A phenylalanine at the end of a helix, just before a pair of glycines, is the most distinctive residue of this site: a large aromatic ring next to a stretch of almost bare backbone. It belongs to a putative zinc ribbon domain-containing protein from Sebaldella, and the sequence used here may be a single domain of that protein. The binder is a nanobody. Every structure and outcome below is a computed prediction, and none comes from an assay.

Target: MAEKICQSCAMTLNEEKYHGTNNDGSKNEDYCIFCFKDGDFTYEITMNEMVDKGIDFLKRFGGLNDKNREGIREILNIMYSGLKRWIE

Starting nanobody: QVQLVESGGGLVQAGDSLRLSCAASGRTSSIFTTAWFRQAPGKEREFVAAIFRINGSTYYADSVRGRFTISKDNAKNTVNLRMNSLKSEDTAIYYCAAALAGAFLADAYSDEGIYWGQGTQVTVSS

The two are predicted to dock like this:
Amino acid sequence: MAEKICQSCAMTLNEEKYHGTNNDGSKNEDYCIFCFKDGDFTYEITMNEMVDKGIDFLKRFGGLNDKNREGIREILNIMYSGLKRWIE
Amino acid sequence: QVQLVESGGGLVQAGDSLRLSCAASGRTSSIFTTAWFRQAPGKEREFVAAIFRINGSTYYADSVRGRFTISKDNAKNTVNLRMNSLKSEDTAIYYCAAALAGAFLADAYSDEGIYWGQGTQVTVSS
């Protein structure tokens, strides 16, 4: 079966410990523990802000330059726009 | 908890080819991008090439474009860097690095981030 991914940050959810938690402590099926805890998101940002953080990270990581910036932004937009958190 | 181990470095002559491998173990399914960096003596570490999980897109530094190829072998869980037409200025320690999807939110994921290998030496004699 295809592996589940966090519908907020795209982290693979291949073990129960990486699943987020609902407000009653039960396993959340859509989000990882880093994004969703006790029934709420652990951070409040827009999808555009998430994409901007990814760009800033890749700039520090060293893979970003003037020639590839917009291509990388498009990749990030495609990835996030398909996830439940960001569709609405 | 990702471990990265580079291999394939060595001493070669200008014009030769080498293939570096980066073997990943641990929670490798969370890797968003794998990249190669290099550092020559007395210089800052510089980006060489990257490959992204989403669509396999690849990106290269201008100094290696057309000579180096980054690729992924899912069966072996490795990311490879094939280096053709090597020059003396390619001499460096080559590092494999992996970034997890959550690393973009460094404040939210303080213990998830970038993982680095130990490095493998490539020496190109003229």

Nanobody residues are numbered sequentially, without an antibody numbering scheme. Each round makes one or more substitutions in the running best and compares the result with it. At first the running best is the starting nanobody, which cannot be placed on the target with confidence.

## Round 1

R53→T/N55→I, both in CDR2, is predicted to be harmful. The pair removes a positive charge and trades a polar amide for a branched hydrocarbon. Neither parent nor variant has a reliable pose, so contacts cannot explain the loss. The starting design stays.

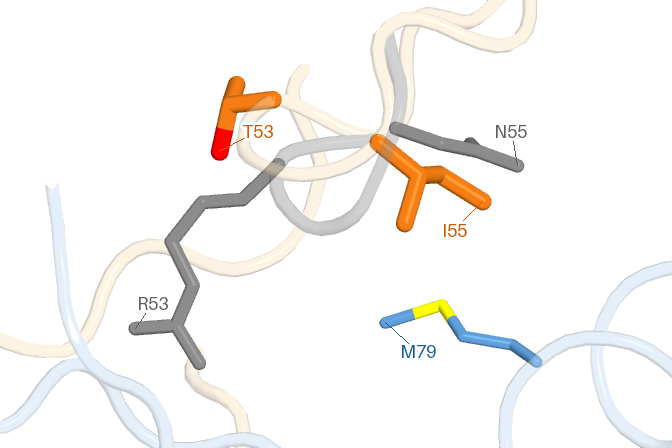
R53→T/N55→I near target M79, with the old binder laid onto the new pose; in close-ups, old side chains are gray, new ones orange and target residues blue. Dashes in these pictures mark polar contacts in a single prediction; a bond that most other predictions lack is treated as absent in the text.

## Round 2

S30→N/Y109→V is predicted to diminish binding. It lengthens a polar side chain in CDR1 and removes an aromatic ring from CDR3. The binder's placement is still uncertain, and neither substitution can be singled out. Both are dropped.

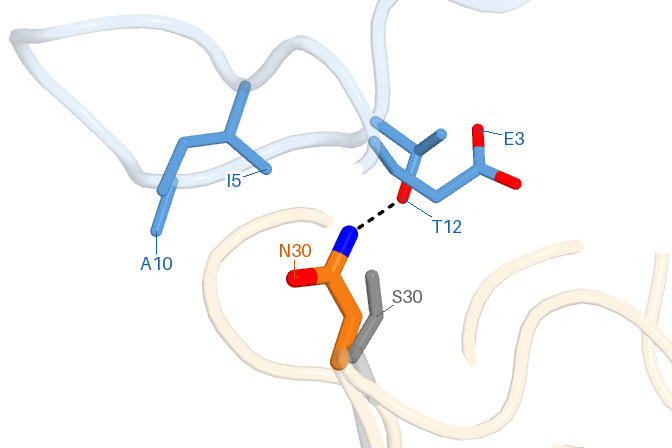
S30→N with target E3, I5, A10 and T12, the old binder laid onto the new pose.

## Round 3

A35→Q, at the end of CDR1, is predicted to boost binding. The nanobody now has a credible pose, in which Q35 rests against target F61. Glutamine reaches much farther than alanine, and can offer its methylene groups to a ring while keeping its amide free for hydrogen bonds. That reach plausibly helps the binder settle. With no other substitution present, the gain belongs to this one, and the variant becomes the running best.

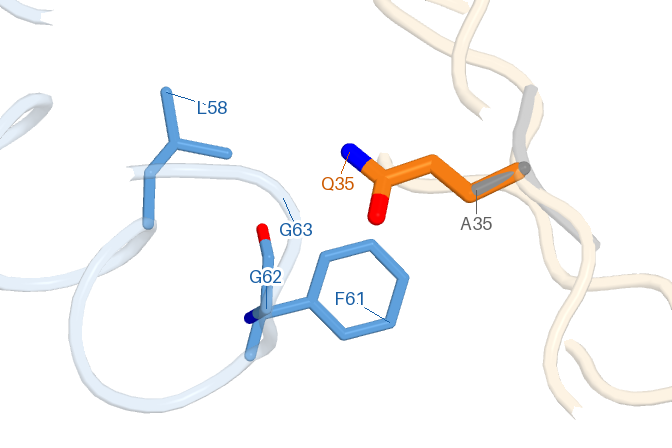
A35→Q with target L58, F61, G62 and G63, the old binder laid onto the new pose.

## Round 4

R27→L/Y59→V is predicted to be harmless, though it brings no clear gain. In CDR1, R27 has no lasting contact, and leucine only grazes target N14 and Y18. In CDR2, Y59 lies against target N68 and I72, while the smaller valine keeps N68 and meets G63 in place of I72. The tyrosine ring appears dispensable, at least in this combination. The running best is unchanged.

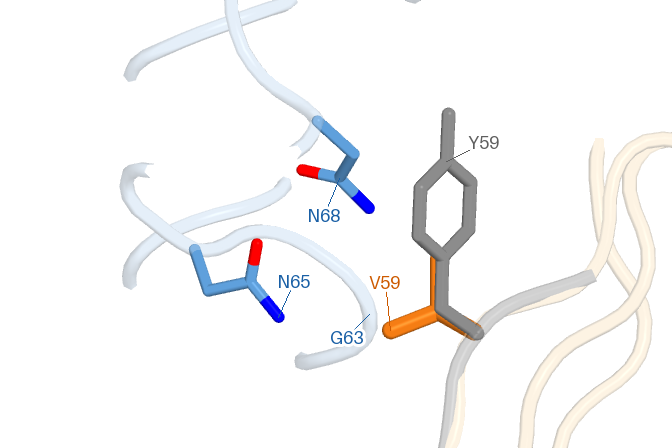
Y59→V with target G63, N65 and N68, the old binder laid onto the new pose.

## Round 5

The CDR3 pair A99→P/L105→V is predicted to be harmful. Beforehand, A99 fits against target F57 and F61, and L105 reaches target C9; afterwards the pose is no longer dependable. Proline restricts the backbone and valine shortens the reach, so either could upset the fit of the loop. Neither is kept.

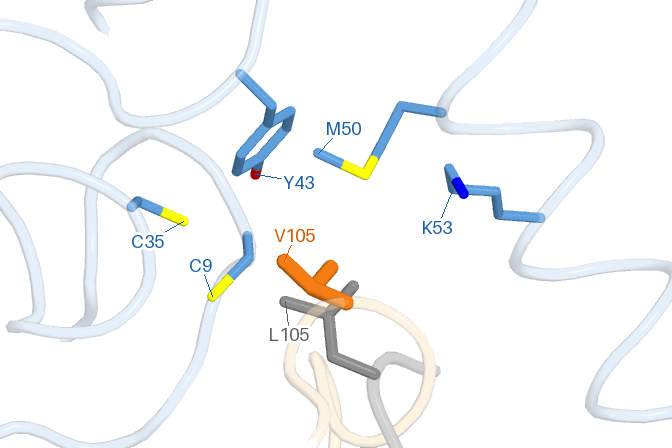
L105→V with target C9, C35, Y43, M50 and K53.

## Round 6

With F32→Y/Y109→F, the change is predicted to diminish binding. F32 in CDR1 sits against target I75, L76 and M79, and Y109 in CDR3 touches target F34, but the variant has no trustworthy placement. In effect, a hydroxyl group moves from one ring to another. Burying it among hydrophobic residues at position 32 could be costly, and so could losing it at 109. The pair is set aside.

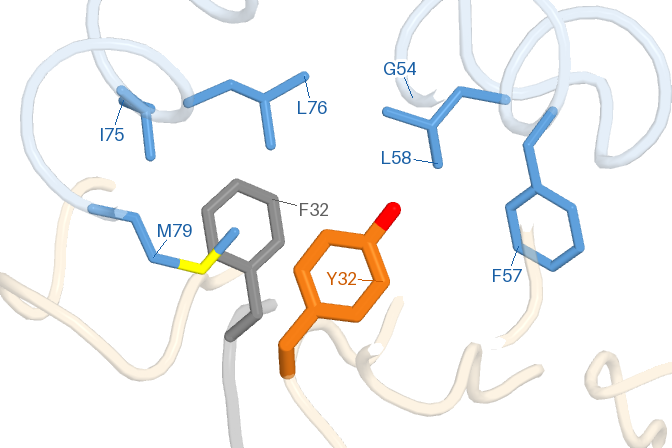
F32→Y with target G54, F57, L58, I75, L76 and M79.

## Round 7

A101→I/A108→Q, in CDR3, is predicted to leave binding about the same. Isoleucine meets the same target residues as A101, namely A10 and M79. At 108, alanine's contact with target F34 gives way to a glutamine contact with Y43. There seems to be room for larger side chains here, but no evident reward for them, and the running best stands.

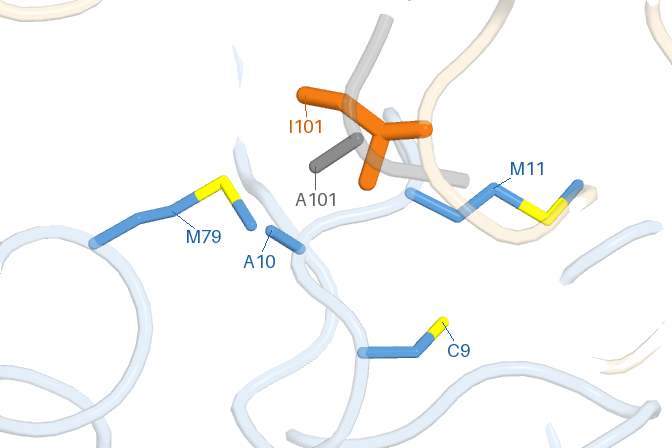
A101→I with target C9, A10, M11 and M79.

## Round 8

A101→P/E112→D, also in CDR3, is predicted to be helpful. P101 keeps the contacts with target A10 and M79. The shorter acid at 112 gives up glutamate's hydrogen bond to target Y18 and just brushes M11. Elsewhere, binder F104 loses target Y80, and binder W116 loses target F61.

The contacts therefore do not explain the gain. Proline may stiffen the loop in a useful shape, but that is an inference, and neither substitution is tested alone. Both enter the running best.

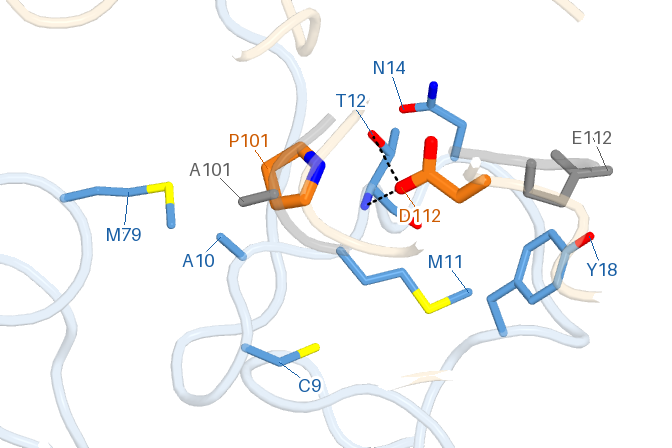
A101→P/E112→D with target C9, A10, M11, T12, N14, Y18 and M79.

## Round 9

Y59→N/A99→S is predicted to diminish binding sharply. Y59 had been against target N68 and I72, and A99 against F57 and F61; the variant cannot be positioned reliably. Both substitutions put small polar groups beside hydrophobic surface, where shedding water may cost more than it returns. Valine was tolerated at 59 in round 4, so loss of the ring alone is an unlikely cause. The pair is discarded.

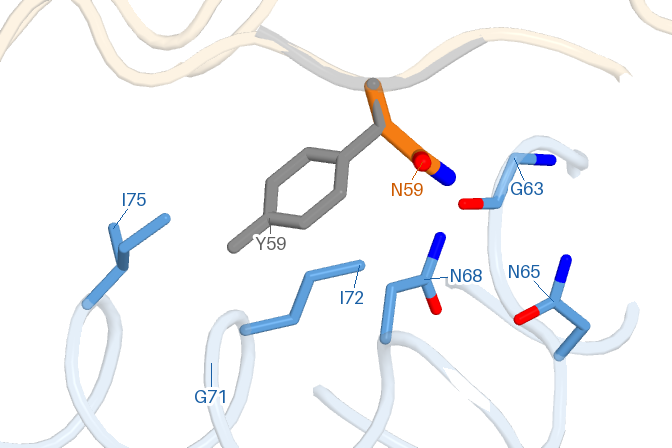
Y59→N with target G63, N65, N68, G71, I72 and I75, the variant laid onto the earlier pose.

## Round 10

Y109→E/I114→V, in CDR3, is predicted to be harmful. Valine preserves the contacts of I114 with target F57 and F61, and binder W116 regains F61. Position 109 has no persistent target contact in this pose, as either tyrosine or glutamate. Nothing in these contacts accounts for the decline, and the running best remains that of round 8.

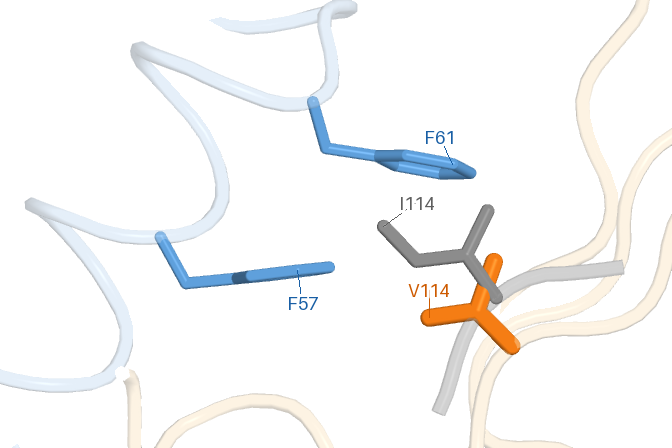
I114→V with target F57 and F61.

## Round 11

On its own, I114→V is predicted to be harmless. Valine is one carbon shorter than isoleucine but still lies against target F57 and F61, so either branched side chain seems to suit these rings. This points to Y109→E as the likely source of the loss in round 10. With no gain to carry forward, I114 stays.

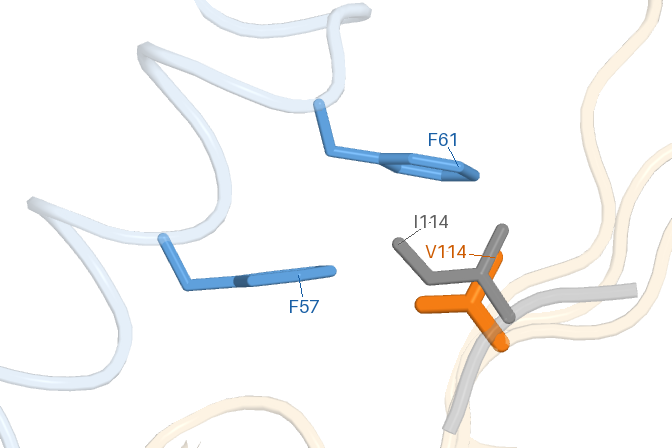
I114→V beside target F57 and F61.

## Round 12

F104→D/D112→K is predicted to be very harmful. In CDR3, F104 covers target G54, F57 and L76, a hydrophobic patch on the helices. Aspartate lies by K53 and F57 and no longer reaches G54 or L76. At 112, reversing the charge removes the light contact with target M11. Replacing a large ring with a small charged group is the more obvious suspect, although the lysine may contribute. Both are rejected.

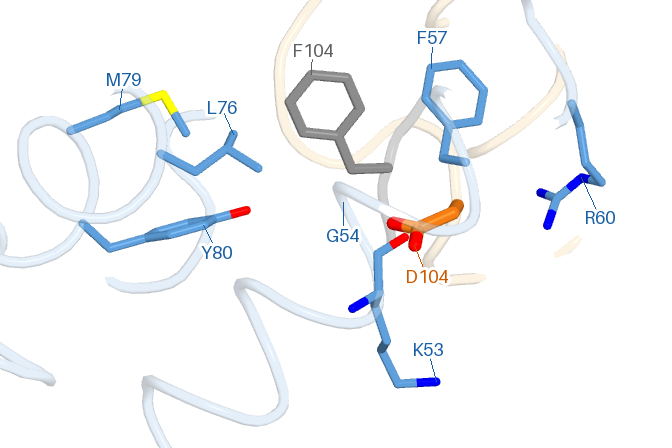
F104→D with target K53, G54, F57, R60, L76, M79 and Y80.

## Round 13

S29→L, in CDR1, is predicted to diminish binding greatly. Serine sits against target E3 and forms a hydrogen bond with it, whereas the leucine variant has no convincing pose. Leucine's side chain cannot make that bond and brings hydrophobic bulk to a charged neighbour, either of which may explain the loss. Because the substitution is made alone, it is direct evidence that this position matters. S29 is retained.

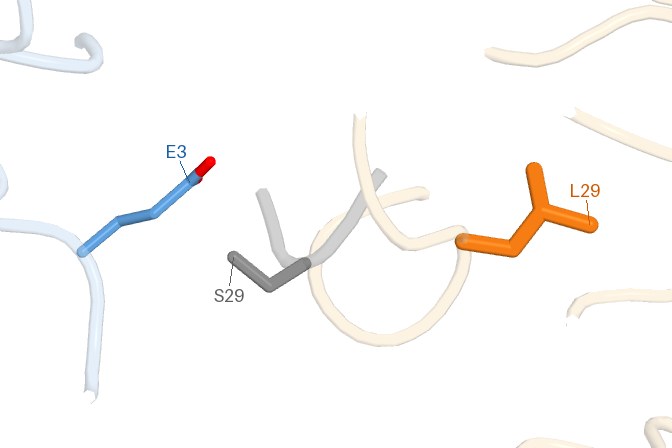
S29→L with target E3, the variant laid onto the earlier pose.

## Round 14

The substitution Y109→M is predicted to be harmful. Neither side chain holds a steady contact with the target, so the interface offers no explanation. Valine, phenylalanine, glutamate and methionine at 109 have all appeared in poorer designs, although only methionine is tested alone. Tyrosine may support the shape of CDR3 itself, and it stays.

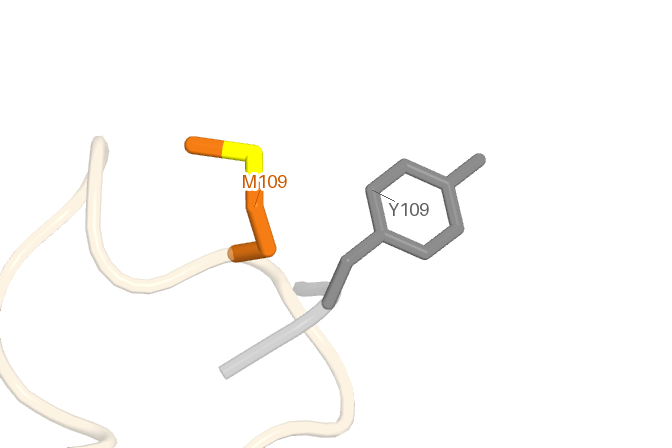
Y109→M, with no target residue close enough to be drawn.

## Round 15

For R27→N/N55→L, the predicted effect on binding is neutral. R27, which in this pose rests against target N14, becomes an asparagine that hydrogen-bonds to it. In CDR2, position 55 moves its contact from target I75 to I78. Binder F52 gains target L58, L105 gains F34, and P101 exchanges A10 for C9. Binder R65 also ceases to sit near the like charge of target K67.

Several of these changes look attractive, yet together they yield no clear benefit. The running best does not change.

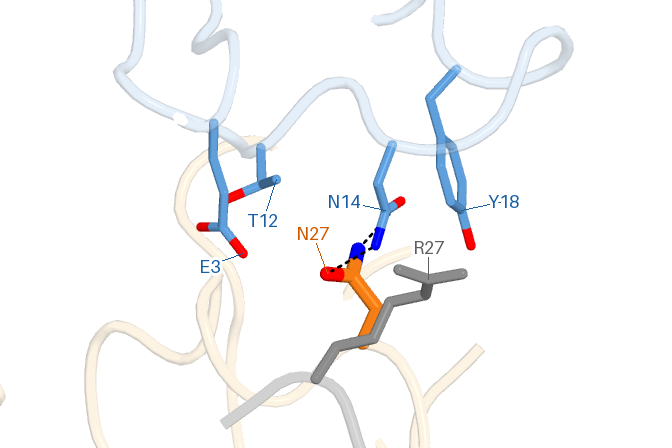
R27→N with target E3, T12, N14 and Y18.

## Round 16

Q35→A/F52→L is predicted to diminish binding severely. In the running best, Q35 lies against target F61 and hydrogen-bonds to the backbone of G62, while F52 in CDR2 covers target I72 and I75. With both shortened, the pose becomes uncertain. Undoing the gain of round 3 probably contributes, and the separate cost of leucine at 52 is unknown. Neither substitution is kept.

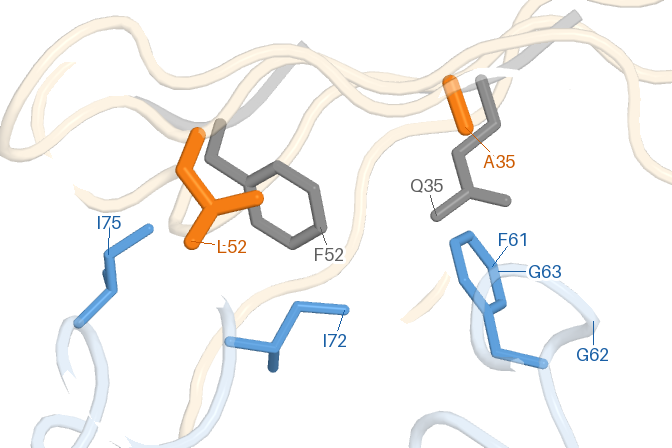
Q35→A/F52→L with target F61, G62, G63, I72 and I75.

## Round 17

The CDR1 pair S30→N/T33→R is predicted to boost binding. N30 keeps serine's hydrogen bond to target T12, adds one to the backbone of A10, and rests against I5. T33 only skims target L58 and F61, whereas the longer arginine hydrogen-bonds to the backbone of G62. Binder F104 also gains target M79 and W116 recovers F61, while A97 loses F61.

Both new side chains seem to profit from reaching exposed target backbone, but the credit cannot be divided. S30→N also appeared in the poorer design of round 2, so its effect may depend on its partner substitution or on an established pose. Both are carried forward.

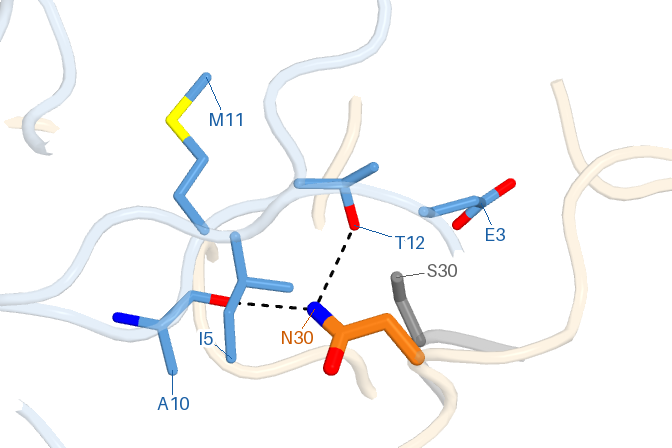
S30→N with target E3, I5, A10, M11 and T12.

## Round 18

F52→N/S57→G, in CDR2, is predicted to be strongly harmful. F52 had covered target I72 and I75, with S57 at the fringe of I75, and the variant loses its defined pose. Asparagine is a poor match for isoleucines, and glycine may loosen the loop. Both designs that replace F52 fare badly, which suggests the ring matters, but each carries a second substitution. The running best is unchanged.

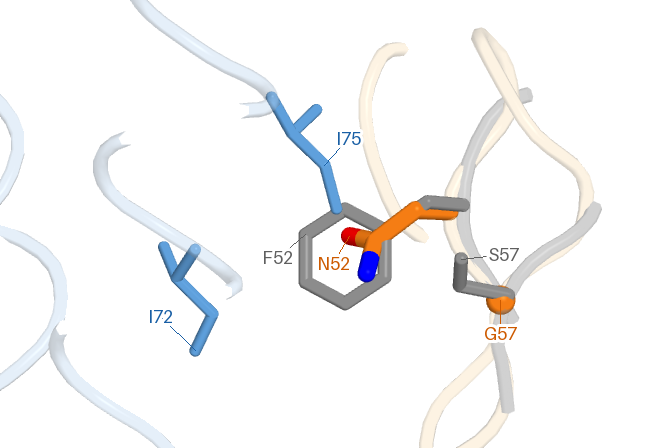
F52→N/S57→G with target I72 and I75.

## What this target wants

The best design overall is that of round 17, carrying S30→N/T33→R/A35→Q/A101→P/E112→D. It is predicted to bind far better than the start, with moderate confidence in the modelled interface.

Final nanobody: QVQLVESGGGLVQAGDSLRLSCAASGRTSNIFRTQWFRQAPGKEREFVAAIFRINGSTYYADSVRGRFTISKDNAKNTVNLRMNSLKSEDTAIYYCAAALPGAFLADAYSDDGIYWGQGTQVTVSS

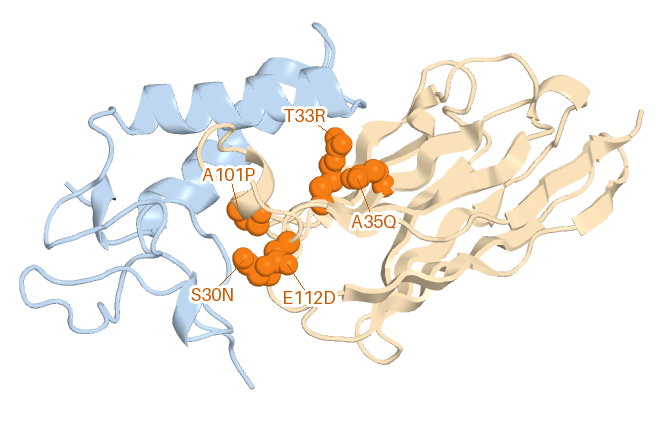
The whole final complex, with the target pale blue, the binder pale orange and side chains that differ from the start as orange spheres.

The predictions favor a binder that covers the hydrophobic face of the target's helices. Target F61 is surrounded by binder Q35, F37, A99, I114 and W116, with glutamine preferred to alanine at 35 and valine acceptable at 114. Aromatic rings appear to suit the neighbouring surface: binder F32 on target I75, L76 and M79, F52 on I72 and I75, and F104 on G54, F57, L76 and M79. Binder I54, P101 and L105 extend this nonpolar cover.

Around that core, the predictions favor polar side chains of suitable reach. Binder S29 hydrogen-bonds to target E3, N30 to T12 and the backbone of A10, and R33 to the backbone of G62. In the final model, binder D112 also hydrogen-bonds to target Y18, and framework D62 forms a salt bridge with target K67.

The clearest things to avoid are leucine at binder position 29 and the loss of Y109, even though that tyrosine does not steadily touch the target in the later poses. Paired substitutions also argue, less directly, against shrinking the rings at 52 and 104, or adding polarity at 32, 52, 99 and 104. Positions 27 and 108 appear more forgiving, but the changes tried there bring no predicted gain.